Target, the putative ribosomal N-acetyltransferase YdaF from Acetobacterium: MNVQLRNLKLNDAHSIMNHATGPVVRNLGKVAQKSFALDDIHSFILKDKNVYRVKQINKAIMYENKIIGTISLMIQEDDGSKSGELVFWIGESYWGRGITQNAIKEMCQLGLSEFNLVRIFAVPIFENIRARKVLEKSGFRLEGIMRKSVCLNDQVHNACMYTLLK

Starting design, an 80-residue minibinder: MSKKVVYRAIGKDDSGEFFEVTAARDDGGKISVTIEPAPDATEPTEEPLAGYTPDVEEEVRRKTEQYREMRRFINFMRRS

Predicted starting complex, target first:
């Protein structure tokens, strides 16, 4: 599998924007009504450590020498929990090829071994069947459903707590 | 070097999640702004304190916008 993770670069922002607009943001059959701008991606890549106290490990998902998505592990440093939140996406044209599962495997191995996490979690909305299936195939277990816990496009949705334990 | 808090606020990002802003000034006059999630908050608030000046206000606005920008992309990822 030609999937590799590397650190994000500022020059990745345009490619990220191209993959992240239109159909790829259609999670519940709707195009996202609240868009994001190129400056949002820039701020995410350049993040000011003193402003953003959550430690983040951010990687580009590379496939065939092209950036096609991102994966991040957000680690809470101030609570001692040794827990991290996994967030990930790839462009819609790359779905169904096992790419996301490989990216998740690499990031989780990094988090559990090099950052000494004991718990990695992800919280897809209930209706995001694709994300839920890729997490289950990656060894995550559903711990519960947090009812009415998220708002997306002015609608309240349930979120699923998926975990991978060391 | 000691820091004096000159501003606190609870803000709300575009997804409705609350965050806390703290601005402080050290003995050398340097402004620092720290922003972190505030999951227990229920409404926006603003608390200027002694030492809240136009330069502090400008730095708070700039850093808060950076935070909101970053949050928009994080929320995109969470929902994708």
């Amino acid at each position: 599998m030609n999937v590799q993770l590397r650190n994000l670069k500022l020059n990745d922002a345009h490619s990220i924007m191209n993959h992240a607009t239109g159909p790829v943001v259609r999670n519940l059959g709707k195009v996202a009504q609240k868009s994001f701008a190129l400056d949002d991606i820039h701020s995410f890549i350049l993040k000011d450590k003193n402003v953003y106290r959550v430690k983040q490990i951010n990687k580009a998902i590379m496939y065939e020498n092209k950036i096609i998505g991102t994966i991040s592990l957000m680690i809470q440093e101030d609570d001692g929990s040794k827990s991290g939140e996994l967030v990930f996406w790839i462009g819609e044209s790359y779905w169904g090829r096992g790419i996301t599962q490989n990216a998740i495997k690499e990031m989780c191995q990094l988090g559990l071994s090099e950052f000494n996490l004991v718990r990695i979690f992800a919280v897809p909305i209930f209706e995001n069947i694709r994300a839920r299936k890729v997490l289950e195939k990656s060894g995550f277990r559903l711990e519960g459903i947090m009812r009415k816990s998220v708002c997306l496009n002015d609608q309240v949705h349930n979120a699923c707590m998926y975990t991978l334990l060391k | 070097m000691s820091k004096k808090v000159v501003y606190r606020a609870i803000g709300k990002d575009d997804s409705g999640e609350f965050f806390e802003v703290t601005a402080a000034r050290d003995d050398g006059g340097k402004i620092s702004v720290t922003i972190e999630p505030a999951p227990d908050a229920t409404e926006p608030t603003e608390e200027p304190l002694a030492g809240y000046t136009p330069d502090v206000e400008e730095e708070v606005r700039r850093k808060t916008e950076q935070y909101r920008e970053m949050r928009r992309f994080i929320n995109f990822m969470r929902r994708s």

The binder's helix lay across a hydrophobic patch that included the target's F36, F44, V87 and W89, bordered by the acidic D39, D40, D48 and E85. The binder's third strand ran alongside target residues V51 to R53. Every structure and binding outcome here was computed, and none came from an experiment.

In round 1, introducing K63E and M70I into the binder sharply lowered its predicted affinity. K63 had formed a salt bridge with the target's D48, and M70 had rested against target F44 and Y52. The variant had no reliable docking position, so its contacts were unknown. Glutamate may have repelled D48, and branched isoleucine may have fitted less well than flexible methionine.

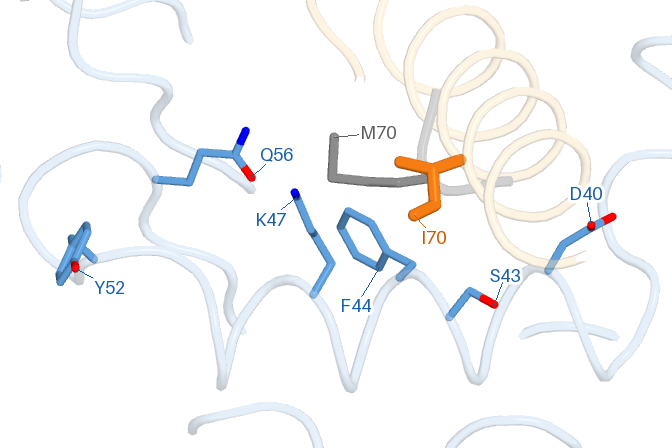
M70I near target F44 and Y52, with the old side chain gray, the new one orange and target residues blue. These views use one predicted model apiece and draw its polar contacts as dashes; the description keeps to bonds found in a majority of the models.

In round 2, K63I with F76L greatly weakened predicted affinity, and the binder could not be placed with confidence. Isoleucine could not keep the salt bridge to target D48. Leucine offered less surface than the F76 ring, which had touched target A20, F36 and W89. Either loss could have been responsible.

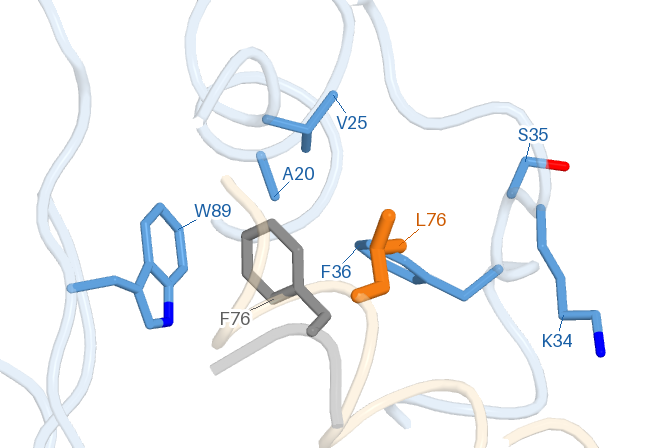
F76L, overlaid on the earlier pose, near target A20, F36 and W89.

According to the prediction, round 3's F76L and R78M variant bound far worse than the working design. Besides giving up the ring at 76, it removed the charge that had paired R78 with the target's E85. No dependable complex emerged to show which mattered more.

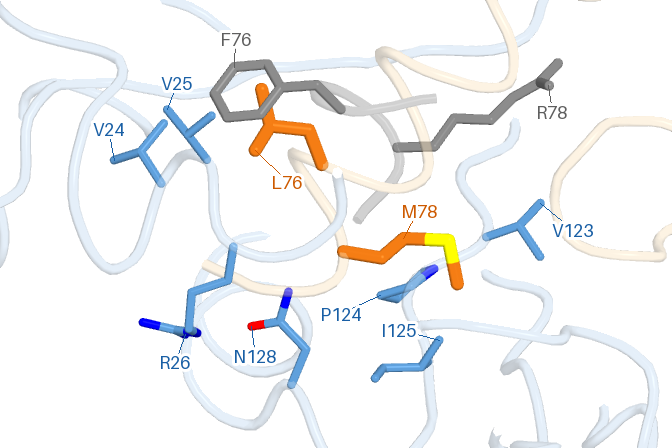
F76L and R78M, with target V24, V25, V123 and I125.

With R72H and F73Y in round 4, modelled binding weakened greatly and the docking became uncertain. R72 had made a salt bridge with target D40, which a mostly neutral histidine would struggle to replace. F73 had sat among target I16, F36, D40, I41 and F44, a largely nonpolar pocket where a tyrosine hydroxyl may have lacked room.

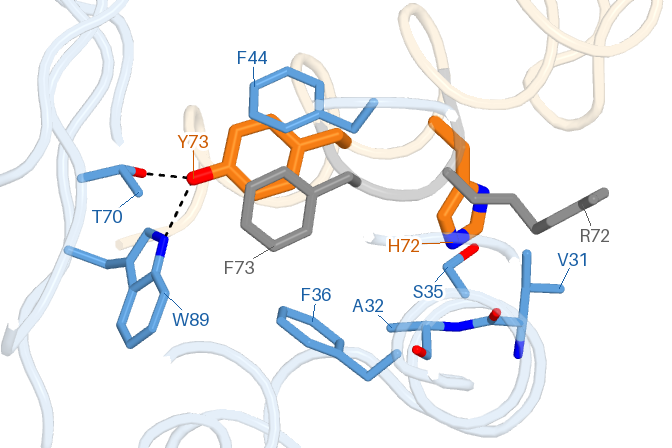
F73Y and R72H, with target F36, F44 and W89.

Introducing R72F and F73M in round 5 also cut predicted affinity steeply, leaving no trustworthy placement. Phenylalanine at 72 had no charge to offer target D40. Methionine kept position 73 hydrophobic but lacked the flat ring that had met the target's F36 and F44.

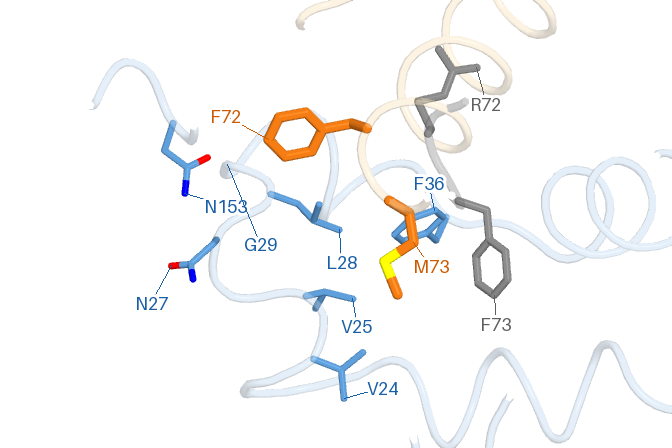
F73M and R72F, with target V24, L28 and F36.

In round 6, E69A with F76W improved predicted affinity. E69 had hydrogen-bonded to target S43 but had also held a negative charge near target D39 and D40. Alanine gave up that bond and probably relieved the repulsion, while still touching D40. W76 met the same target residues as F76 (A20, F36 and W89) with a broader ring.

Elsewhere, the binder's I35 gained contact with target Y52 and a backbone hydrogen bond to target R53, while its S80 lost contact with target W89. Neither substitution could be credited alone, and both were carried into the working design.

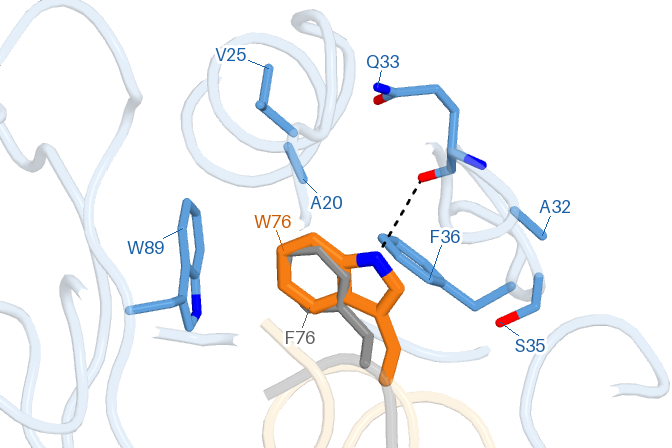
F76W near target A20, F36 and W89.

Round 7's M70D and R78F variant was predicted to bind far worse than the new working design, and it had no convincing position on the target. M70 had been nestled among target S43, F44, K47 and Y52, where a short, charged aspartate would probably be costly to bury. R78F kept bulk near target V87 but gave up the salt bridge to E85.

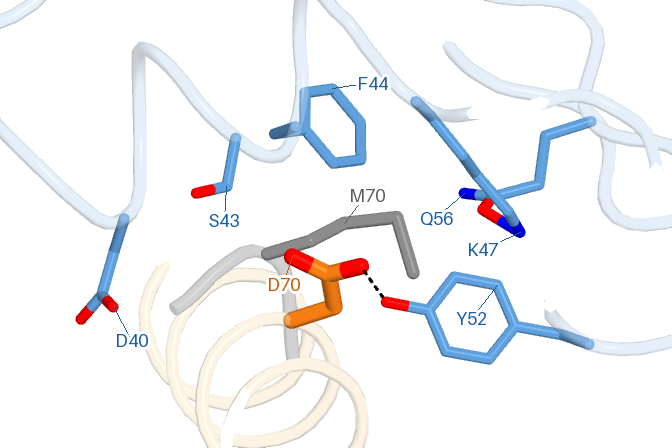
M70D near target S43, F44, K47 and Y52.

With G11K and M70R in round 8, predicted binding weakened. Binder position 11 made no lasting contact with the target before or after. R70 still touched target F44 and made hydrogen bonds to its backbone and to target Q56, but lost methionine's contacts with S43, K47 and Y52. The binder's I35 also lost its backbone bonds to target V51 and R53 and its contact with Y52. The new polar bonds apparently did not make up for this, although G11K could have affected the binder's fold.

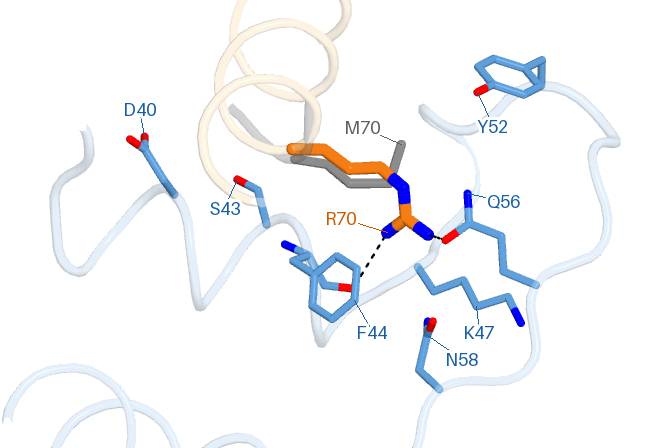
M70R near target F44, Y52 and Q56.

Introducing Y67E and I74P in round 9 drastically lowered predicted affinity, and no reliable complex was found. The binder's Y67 had leaned on target Y52 and shared a backbone hydrogen bond with it, while its I74 had touched target F44 and M74. Glutamate removed an aromatic surface, and proline was likely to distort the binding helix.

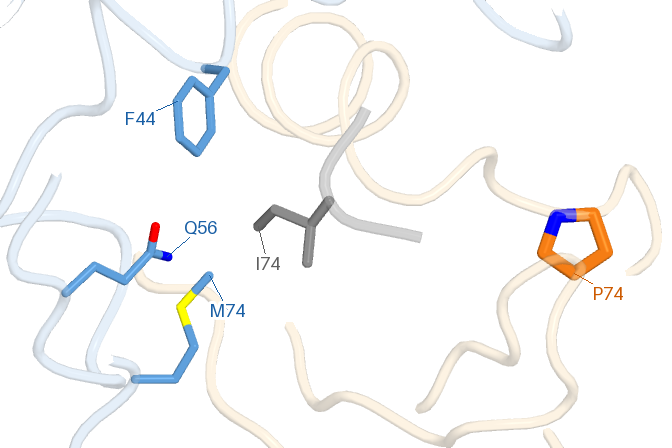
I74P, overlaid on the earlier pose, near target F44, Q56 and M74.

In round 10, I35V with A69N weakened predicted affinity by a wide margin and left the docking unresolved. I35 had paired its backbone with target V51 and R53 and touched V51 and Y52. The shorter valine may have supported that pairing less well. Asparagine, meanwhile, brought a polar group with low helix propensity next to target D40.

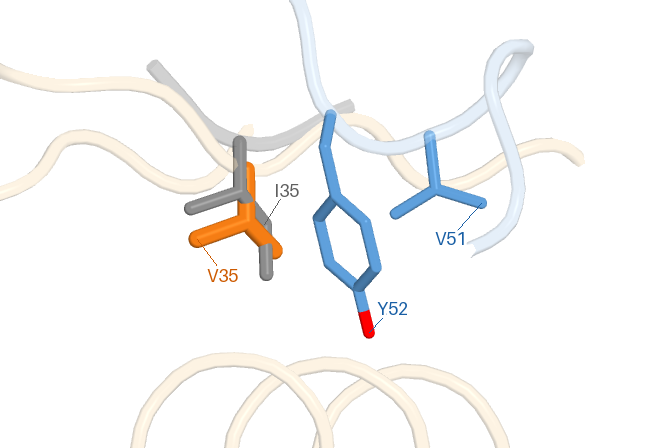
I35V, overlaid on the earlier pose, near target V51 and Y52.

According to the prediction, round 11's T34I and A69V variant bound much worse than the working design, again without a credible placement. The binder's T34 had only grazed target N50, V51 and R53, and A69 had touched target D40. Valine suits a helix less well than alanine, but these light contacts did not explain so large a drop.

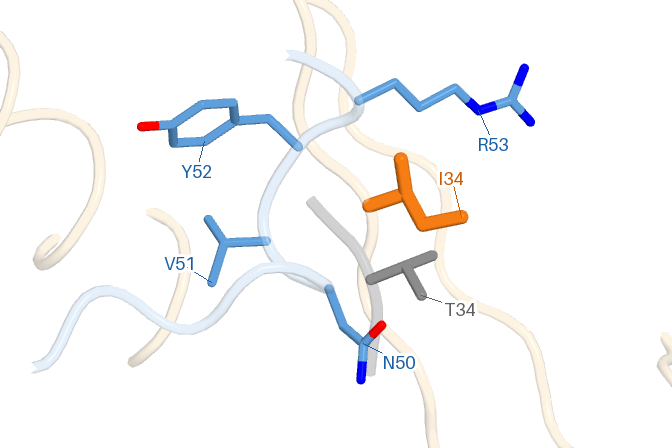
T34I near target N50, V51, Y52 and R53.

With R72Y and I74L in round 12, modelled binding fell sharply and the binder's position became uncertain. Tyrosine could not reproduce the salt bridge to target D40. Leucine kept the size of isoleucine but moved its branch point, which may have altered the fit against target F44 and M74.

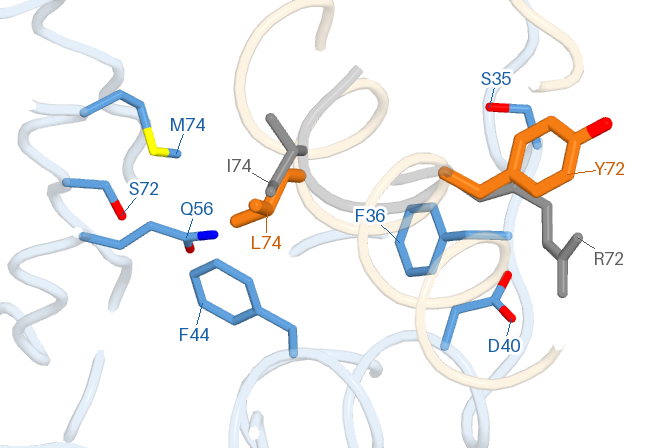
R72Y and I74L, overlaid on the earlier pose, near target D40, F44 and M74.

Introducing F73M and W76L in round 13 greatly lowered predicted affinity, and the variant could not be docked reliably. Both original rings had touched the target's F36 and W89. Every variant carrying M73 or L76 had now fared badly, which suggested a preference for aromatic side chains, though neither substitution was tested alone.

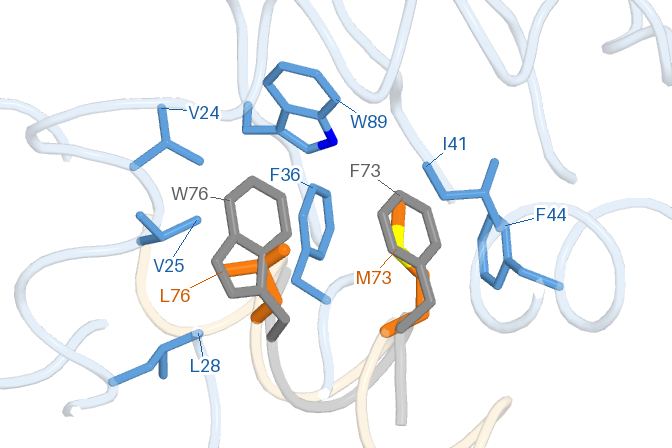
F73M and W76L, with target F36, F44 and W89.

In round 14, Q66L with Y67H weakened predicted affinity. Q66 had brushed target S43 and Y52, whereas L66 brushed only S43. H67 still lay against target Y52, but the backbone hydrogen bond to that residue was gone. The smaller, more polar ring may have held Y52 less well, though a contribution from leucine could not be excluded.

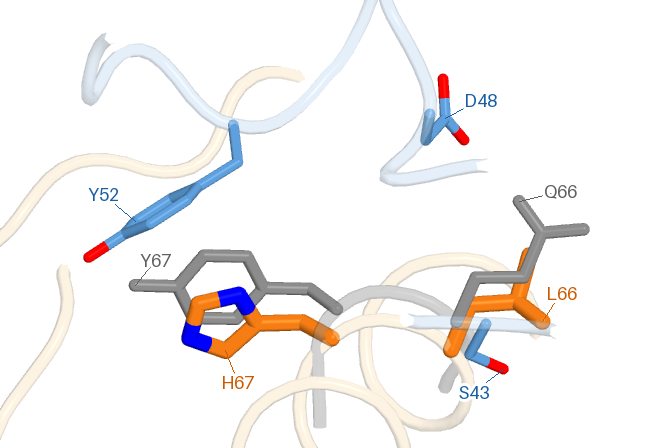
Y67H and Q66L near target S43, D48 and Y52.

Round 15's K63F and M77T variant was predicted to bind far worse than the working design, with no dependable pose. Phenylalanine might have kept lysine's contact with target V51, but not its salt bridge to D48. M77 had reached target F44, V87 and W89, and the short, polar threonine probably left that space underfilled.

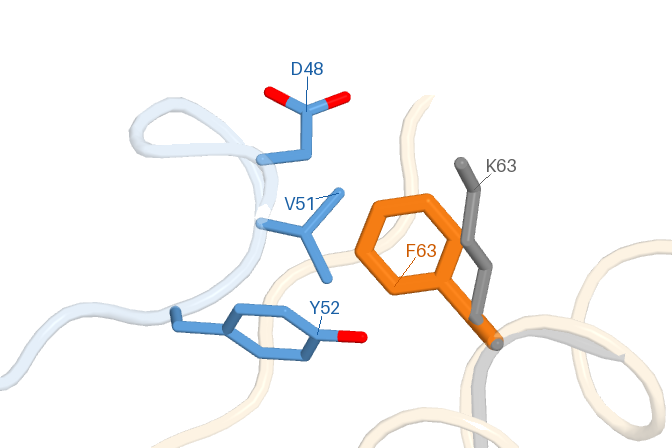
K63F, overlaid on the earlier pose, near target D48, V51 and Y52.

With I35L and R72K in round 16, predicted binding weakened greatly. K72 kept the salt bridge to target D40 and added contact with F36. L35 still touched target V51, but lost Y52 and the backbone bonds to V51 and R53, and the binder's M70 lost contact with target K47. This pointed to the broken strand pairing as the likelier cause, perhaps because leucine favors strands less than isoleucine does.

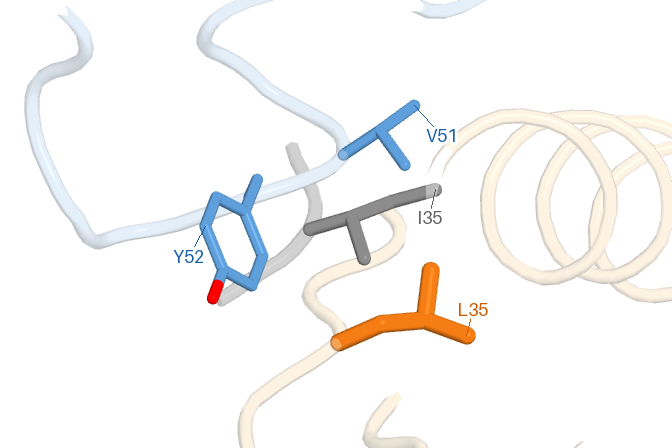
I35L near target V51 and Y52.

Introducing Q66G and S80M in round 17 raised predicted affinity. G66 only skimmed target S43 and Y52, as glutamine had. M80 kept serine's backbone hydrogen bond to target N128 and added hydrophobic contacts with target V24, L28 and W89. The binder's M77 also gained contact with target T70, and its R78 with target V123. Methionine's added burial was the more plausible explanation, but the substitutions were not separated. Both were kept.

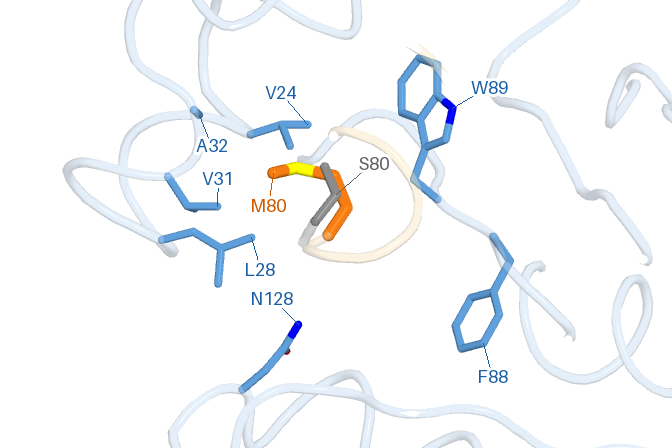
S80M near target V24, L28, W89 and N128.

The best design overall came from round 17 and carried Q66G, E69A, F76W and S80M. It had a confidently modelled interface and was predicted to bind far better than the start.

Final design: MSKKVVYRAIGKDDSGEFFEVTAARDDGGKISVTIEPAPDATEPTEEPLAGYTPDVEEEVRRKTEGYRAMRRFINWMRRM

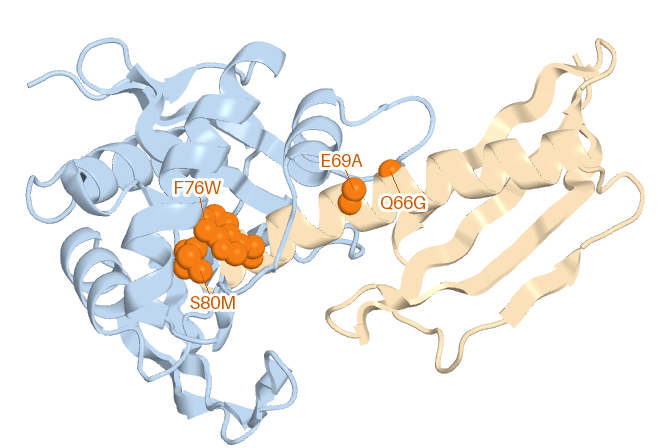
The final complex, with the target pale blue, the binder pale orange and side chains that differ from the start as orange spheres.

Because substitutions always came in pairs, preferences at single positions remained inferences. The predictions favored a hydrophobic helix face over the target's F36, F44 and W89. On the binder, that meant phenylalanine at 73, a large aromatic at 76, isoleucine at 74 and methionine at 70 and 77, with another methionine at 80 reaching toward target V24 and L28. Beside this core, they favored binder Y67 against target Y52, and binder I35 supporting the backbone pairing with target V51 and R53.

Around the rim, the predictions favored positive side chains at binder positions 63, 72 and 78, facing target D48, D40 and E85, and a small, uncharged alanine at 69. The changes to avoid were removing those salt bridges, putting acids beside the target's acids, adding charge or proline to the hydrophobic face, and trading its rings for aliphatic chains. Even conservative replacements of the binder's I35 appeared only in designs predicted to bind far worse.